Binder design trials against a mycobacterial sigma factor domain

The site on this target poses a mixed chemical problem. Its surface is largely helical, and greasy side chains such as leucine, phenylalanine and tyrosine sit among several arginines, with a few acids close by. A binder has to cover the nonpolar patches while giving the positive charges suitable partners, and a side chain that suits one patch may be wrong a few residues away. The target is the RNA polymerase sigma factor 70 region 4 type 2 domain-containing protein from Mycobacteriaceae, possibly a single domain of it. In sigma factors, region 4 typically helps recognize promoter DNA.

The binder is a nanobody, which meets its target mainly through three loops, CDR1, CDR2 and CDR3. Everything below, structures and binding effects alike, was predicted by computation; nothing was measured. Residues are numbered sequentially along each chain.

Target sequence: MSAFDDAALRYEAALRRLPDAHSLALRLRGAGVADEVICQYLQIEPEGLDSVLELARQKLDAELQKFPKP

Starting nanobody: QVQLVESGGGLVQAGGSLRLSCAASGITIELYAMAWYRQDPGKQRALVARIDILGSTNYDDSVKGRFTISRDNAKNTVHLQMNSLKPEDTAVYYCNAEDIFTKQNYWGQGTQVTVSS

Each trial altered the running best, which at first was the starting nanobody. The model could not place that nanobody on the target reliably, so its early contacts are unknown.

Trial 1. The changes were L31Y in CDR1 and G55W in CDR2. Computed binding was essentially unchanged, and the starting design stayed the running best. Both changes put in large aromatic side chains, but neither the old nor the new residues had a dependable position on the target. The model therefore offers no contact-based reason for the result.

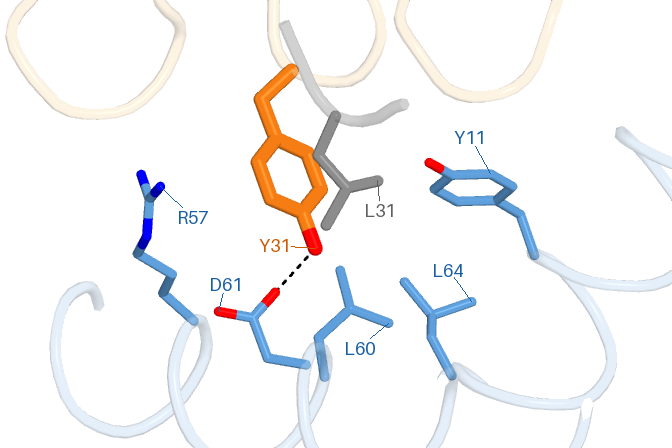
Close-up of L31Y, with the old side chain in gray, the new one in orange, and target residues Tyr11, Arg57, Leu60, Asp61 and Leu64 in blue. Only one of the repeated predictions is pictured each time, with dashes for its possible hydrogen bonds; the text goes by what most predictions agree on, which may be fewer bonds.

Trial 2. E30H in CDR1 was combined with I100D in CDR3. Computed binding went down, so the pair was dropped. One change removed an acid and the other replaced a greasy side chain with an acid. With no trustworthy placement before or after, the drop cannot be assigned to either one.

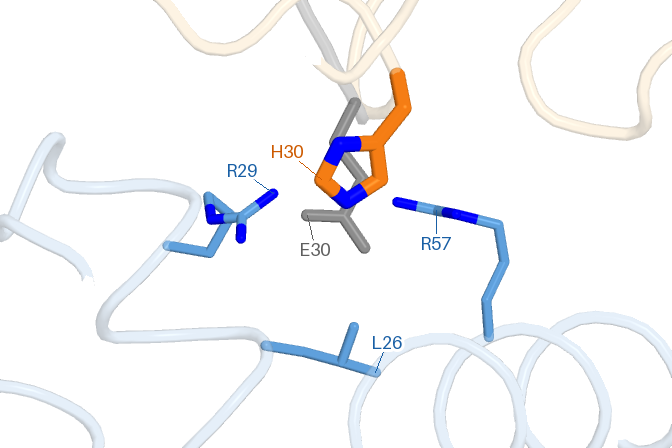
Close-up of E30H, the old binder laid onto the new pose, with target residues Leu26, Arg29 and Arg57.

Trial 3. Two CDR3 residues changed together, D99T and F101L. Computed binding went down and the starting design was kept. The pair removed a negative charge and an aromatic ring, but the complex still had no reliable arrangement, so the contacts each residue might have made remain unknown.

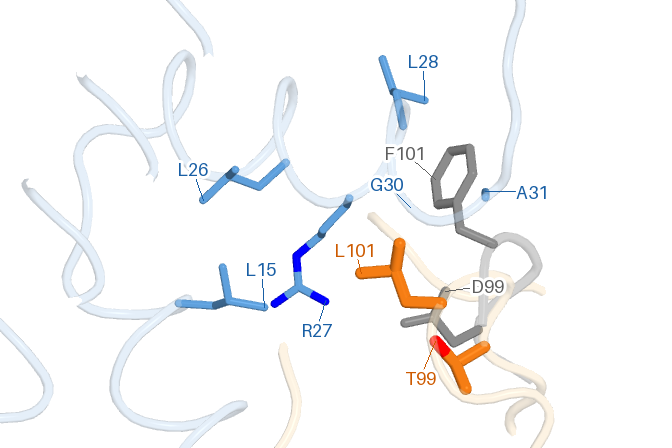
Close-up of F101L and D99T, the old binder laid onto the new pose, with target residues including Leu26, Arg27, Leu28 and Gly30.

Trial 4. The single change was L54D in CDR2, an acid in place of a greasy side chain. Computed binding went down, and Leu54 stayed. The change was made alone, so the prediction does belong to it, but the unsettled pose gives no contacts to explain it.

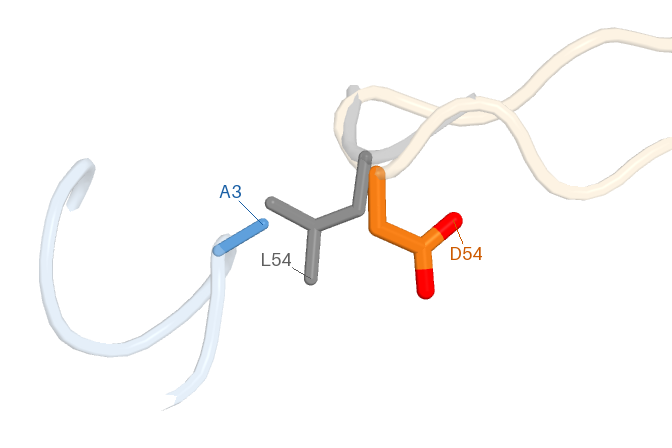
Close-up of L54D, the old binder laid onto the new pose, with target residue Ala3.

Trial 5. I53M in CDR2 was paired with K103R in CDR3. Computed binding went up, and the pair became the running best. The complex now had a confident predicted arrangement. Binder Met53 lay against target Tyr11 and Gly30. Binder Arg103 formed a salt bridge with target Asp35, hydrogen-bonded to the backbone of Val33, and packed on Arg29 despite the like charge there. The Asp35 pairing probably offsets that repulsion, though the trial does not separate the two changes.

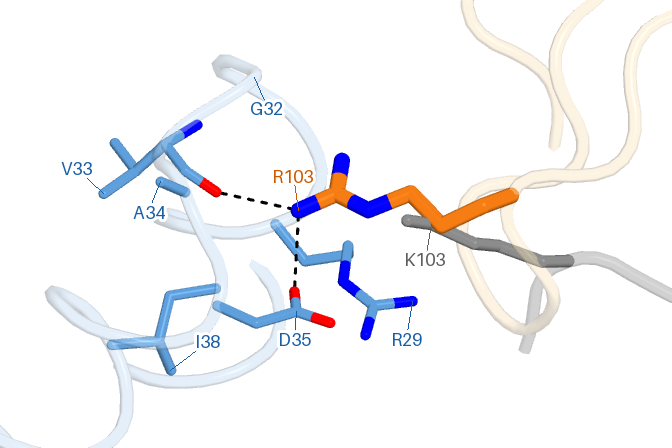
Close-up of K103R, with target residues including Arg29, Val33, Ala34 and Asp35.

Trial 6. The changes were E30D in CDR1 and M53E in CDR2. Computed binding went down, and the trial 5 design stayed the running best. Before, binder Glu30 had a salt bridge with target Arg10, and Met53 covered Tyr11 and Gly30. Afterwards neither residue could be placed with confidence. Swapping nonpolar Met53 for a charged acid may suit Tyr11 poorly, but the shorter acid at 30 could also have contributed.

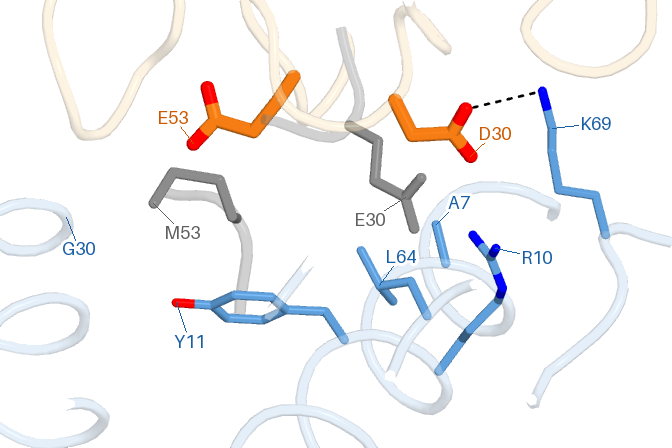
Close-up of E30D and M53E, with target residues including Ala7, Arg10, Tyr11 and Gly30.

Trial 7. F101Y in CDR3 was tried alone. Computed binding went down, so Phe101 was retained. Phe101 had packed on target Leu26 and Arg57. Tyr101 touched more, packing on Tyr11, Leu26, Arg29 and Arg57, with a hydrogen bond to Tyr11 and another from its own backbone to Arg29. The pose also shifted: binder Arg50 lost its hydrogen bond to the backbone of Gly30, and Leu54 left Tyr11 and Glu12, while Leu31 and Arg71 gained packing. This tally does not explain the decline.

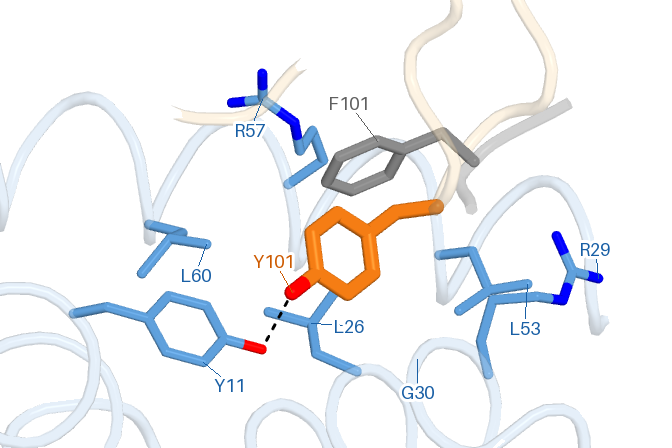
Close-up of F101Y, with target residues including Tyr11, Leu26, Arg29 and Arg57.

Trial 8. L31T in CDR1 came with I51L in CDR2. Computed binding went up, and both were carried forward. Binder Leu31 had packed on target Tyr11; Thr31 instead hydrogen-bonded to Arg57 through both side chain and backbone. Residue 51, previously without a lasting contact, now packed on Phe4. As the pose shifted, binder Asp99 gained a salt bridge with Arg57 and Arg71 packed on Phe4, while the Arg50 and Leu54 contacts named in trial 7 were lost. Polar Thr31 plausibly suits Arg57 better than leucine did, but credit is shared.

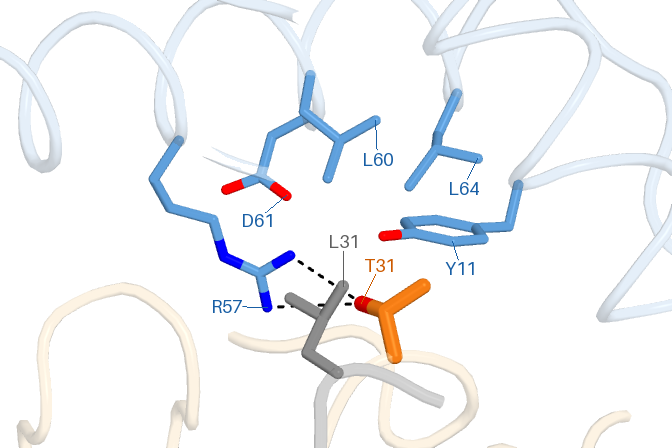
Close-up of L31T, with target residues Tyr11, Arg57, Leu60, Asp61 and Leu64.

Trial 9. The changes were Y32R in CDR1 and F101H in CDR3. Computed binding went down sharply, and neither was kept. Binder Tyr32 had hydrogen-bonded to and packed on target Arg57, while Phe101 had covered Tyr11, Leu26 and Arg57, its backbone bonded to Arg29. The variant had no dependable pose. An arginine facing Arg57 would bring like charges together, a likely but unisolated part of the loss.

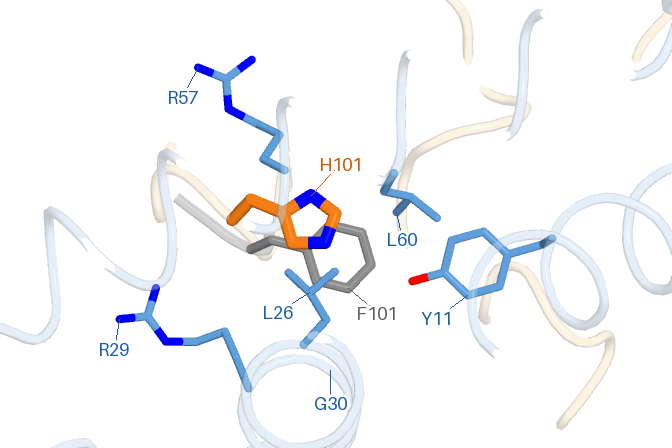
Close-up of F101H, with target residues including Tyr11, Leu26, Arg29 and Arg57.

Trial 10. E30I in CDR1 was combined with L54P in CDR2. Computed binding was about level, so the running best stood. Ile30 still packed on target Ala7, and now on Arg10, but gave up Glu30's salt bridge with Arg10. Pro54 lost Leu54's contact with Ala8. Elsewhere, binder Leu51 and Arg71 left Phe4, while Arg71 paired with Asp5, Thr28 reached Leu64 and Thr31 reached Tyr11. These gains and losses may roughly cancel.

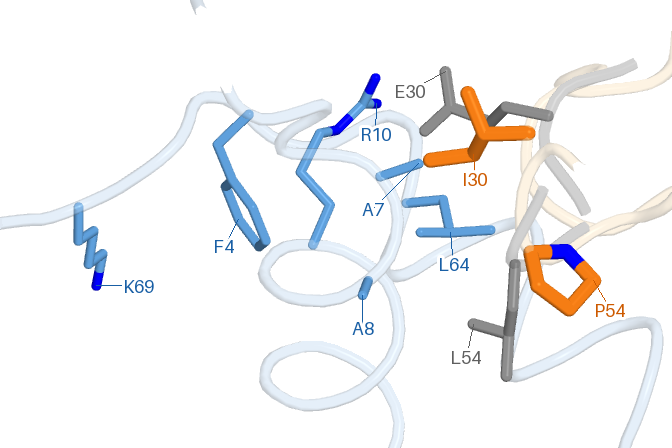
Close-up of E30I and L54P, with target residues including Phe4, Ala7, Ala8 and Arg10.

Trial 11. Two CDR3 changes were made, F101D and R103Q. Computed binding went down by a wide margin, and the running best was unchanged. Phe101's packing on target Tyr11, Leu26 and Arg57 and Arg103's salt bridge with Asp35 both disappeared along with any confident pose. Aspartate is a poor stand-in for an aromatic ring among nonpolar neighbors, and neutral glutamine cannot form a salt bridge. Either could underlie the loss.

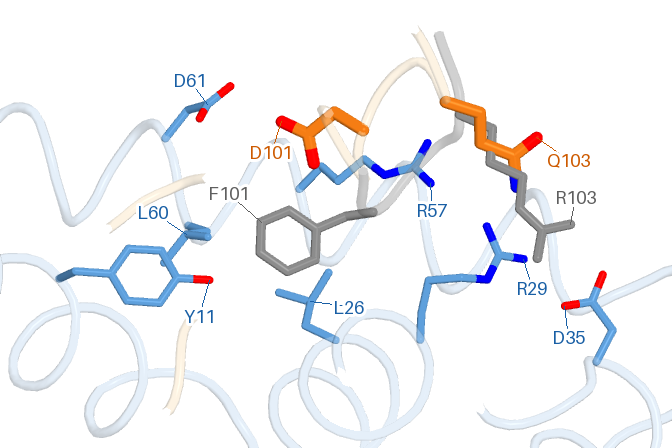
Close-up of F101D and R103Q, with target residues including Tyr11, Leu26, Arg29 and Asp35.

Trial 12. The changes were L51I in CDR2 and R103G in CDR3. Computed binding went down; Leu51 and Arg103 stayed. Ile51 no longer held target Phe4, and Gly103 had no side chain with which to pair with Asp35 or pack on Arg29. Binder Thr102 also lost its contact with Glu54. The missing charge at 103 is a reasonable suspect, but the changes were not separated.

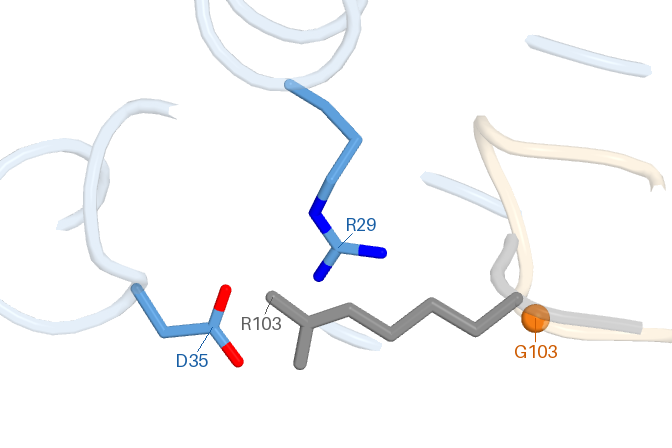
Close-up of R103G, with target residues Arg29 and Asp35.

Trial 13. D99Q in CDR3 was made on its own. Computed binding went down steeply, and Asp99 was kept. Asp99 had packed on target Arg57 and formed a salt bridge with it; with glutamine, the pose was no longer reliable. Glutamine is close to neutral aspartate in character but carries no charge, so losing the salt bridge is the likeliest reason.

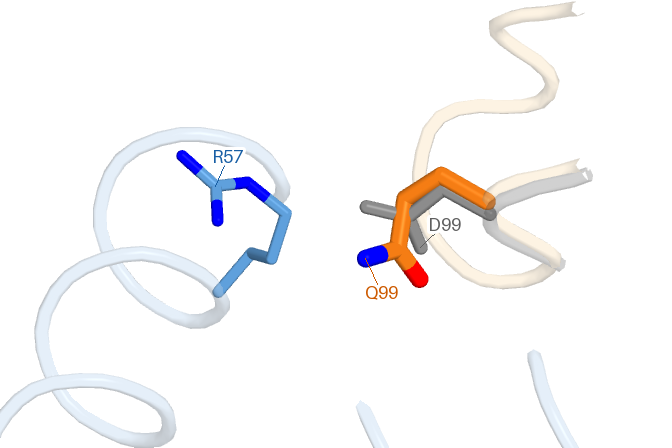
Close-up of D99Q, with target residue Arg57.

Trial 14. T102L in CDR3 was the only change. Computed binding went up, and Leu102 joined the running best. Thr102 had packed on target Glu54 and Arg57; Leu102 kept both contacts and added Leu53. The larger, greasier side chain probably gains from covering that leucine.

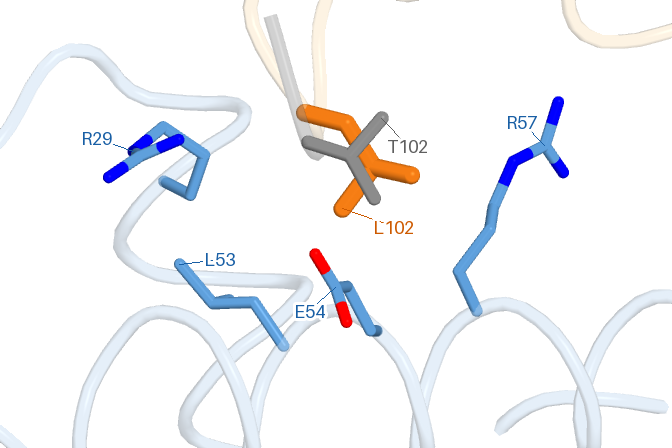
Close-up of T102L, with target residues Arg29, Leu53, Glu54 and Arg57.

Trial 15. T31I in CDR1 was paired with M53R in CDR2. Computed binding went down, and the trial 14 design remained the running best. Ile31 exchanged the hydrogen bond with target Arg57 for packing on Leu60 and Leu64. Arg53 made only glancing contact with Phe4 and Tyr11, where Met53 had packed on Tyr11. The new nonpolar contacts at 31 apparently did not make up for the other losses.

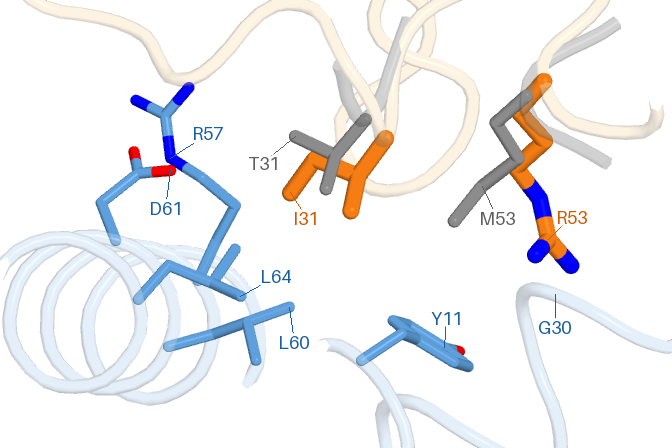
Close-up of T31I and M53R, with target residues including Tyr11, Arg57, Leu60 and Leu64.

Trial 16. L54D in CDR2, the change from trial 4, was tested again, now on the improved background. Computed binding went up this time, and Asp54 was carried forward. Leu54 had packed on target Ala8, whereas Asp54 merely grazed Phe4. The contacts do not explain the gain. The reversal from trial 4 does show that the predicted effect of a change can depend on the design around it.

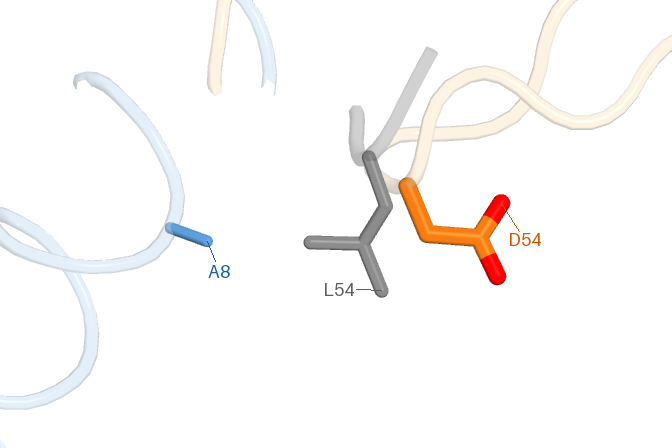
Close-up of L54D, with target residue Ala8.

Trial 17. The changes were E30M in CDR1 and D99W in CDR3. Computed binding went down heavily, and both acids were retained. Glu30 had packed on target Ala7 and paired with Arg10, and Asp99 had paired with Arg57. The variant had no trustworthy pose. Neither replacement carries a charge, so both salt bridges were unavailable; trial 13 makes the change at 99 a strong suspect.

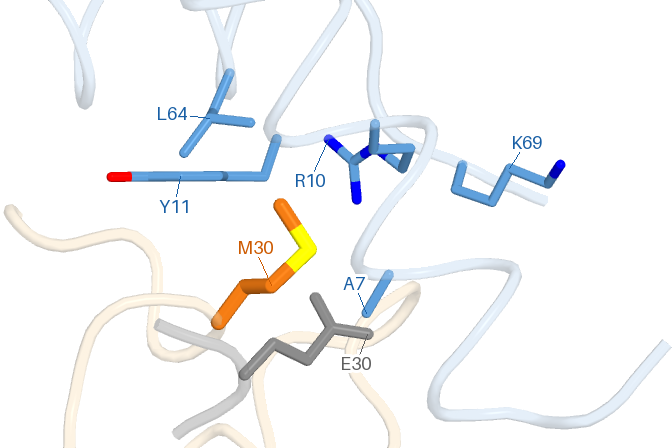
Close-up of E30M, with target residues including Ala7, Arg10, Tyr11 and Leu64.

Trial 18. T31D in CDR1 was tried by itself. Computed binding went down severely, leaving Thr31 in place. Thr31's hydrogen bond to target Arg57 was lost along with the confident pose. An acid near an arginine might look attractive, but binder Asp99 already pairs with Arg57, so a second negative charge may be unwelcome. That is only an inference.

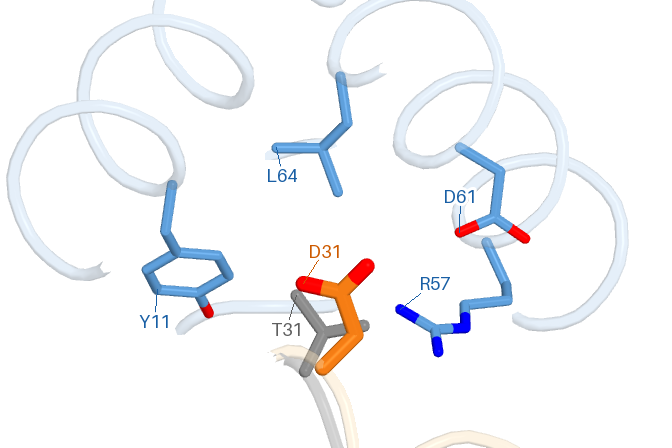
Close-up of T31D, the variant laid onto the earlier design's pose, with target residues Tyr11, Arg57, Asp61 and Leu64.

Trial 19. T28Q in CDR1 was combined with F101W in CDR3. Computed binding went down markedly, and the running best was not replaced. Gln28 hydrogen-bonded to target Lys69, which Thr28 had hardly reached. Trp101 kept packing on Tyr11, Leu26, Arg29 and Arg57, lost Gly30, and added Leu60 and a hydrogen bond to the backbone of Leu26. On contacts alone this looks favorable, so they do not explain the fall.

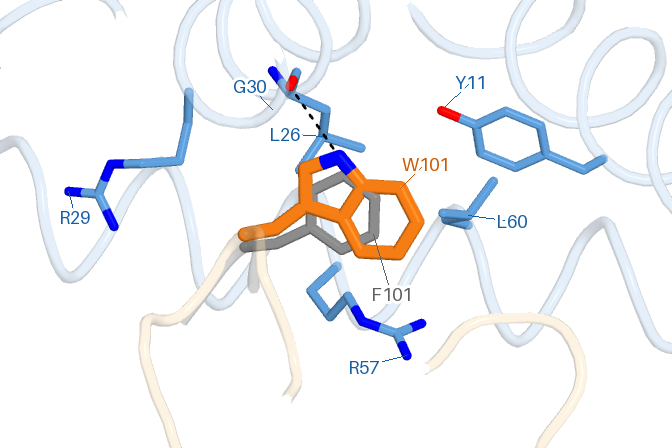
Close-up of F101W, with target residues including Tyr11, Leu26, Arg29 and Arg57.

The overall best was the trial 16 design, with I53M/K103R, L31T/I51L, T102L and L54D. Its computed binding was far above that of the starting nanobody, and its predicted pose was confident.

Final nanobody: QVQLVESGGGLVQAGGSLRLSCAASGITIETYAMAWYRQDPGKQRALVARLDMDGSTNYDDSVKGRFTISRDNAKNTVHLQMNSLKPEDTAVYYCNAEDIFLRQNYWGQGTQVTVSS

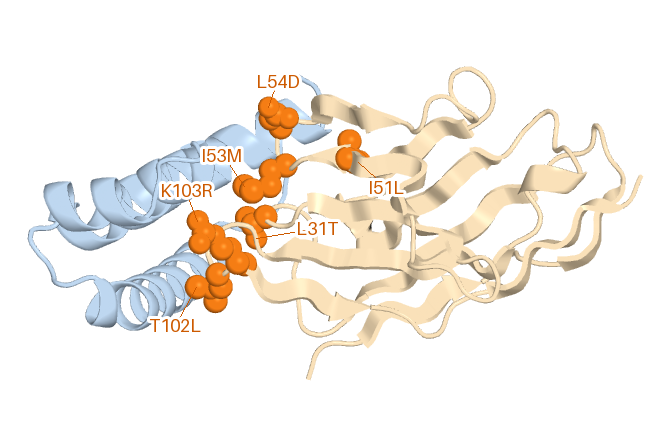
The whole final complex, with the target in pale blue, the binder in pale orange, and the side chains that differ from the start as orange spheres.

For this target, the predictions favor a CDR3 that combines grease and charge. Position 101 favors phenylalanine against target Tyr11, Leu26 and Arg57: leucine, tyrosine, histidine, aspartate and tryptophan all accompanied losses, though only tyrosine was tested alone. Position 99 favors an acid for Arg57, with glutamine clearly worse on its own. Leucine at 102 suits Leu53, and arginine at 103 suits Asp35, although every change at 103 had a partner.

In CDR1, position 31 favors a small polar threonine near Arg57; aspartate alone was much worse. Tyr32 also serves Arg57, but its one replacement came with another change. Glu30 pairs with Arg10, yet isoleucine there, alongside L54P, cost nothing overall, so that salt bridge may be dispensable.

In CDR2, methionine at 53 against Tyr11 and leucine at 51 against Phe4 are favored, with less certainty because neither was isolated. Aspartate at 54 helped only in the later background, for reasons the contacts do not show.

The predictions advise against removing the acid that faces Arg57, and against judging a change by its number of contacts. They also suggest caution about placing positive charge near the target's arginines without an acid such as Asp35 to balance it.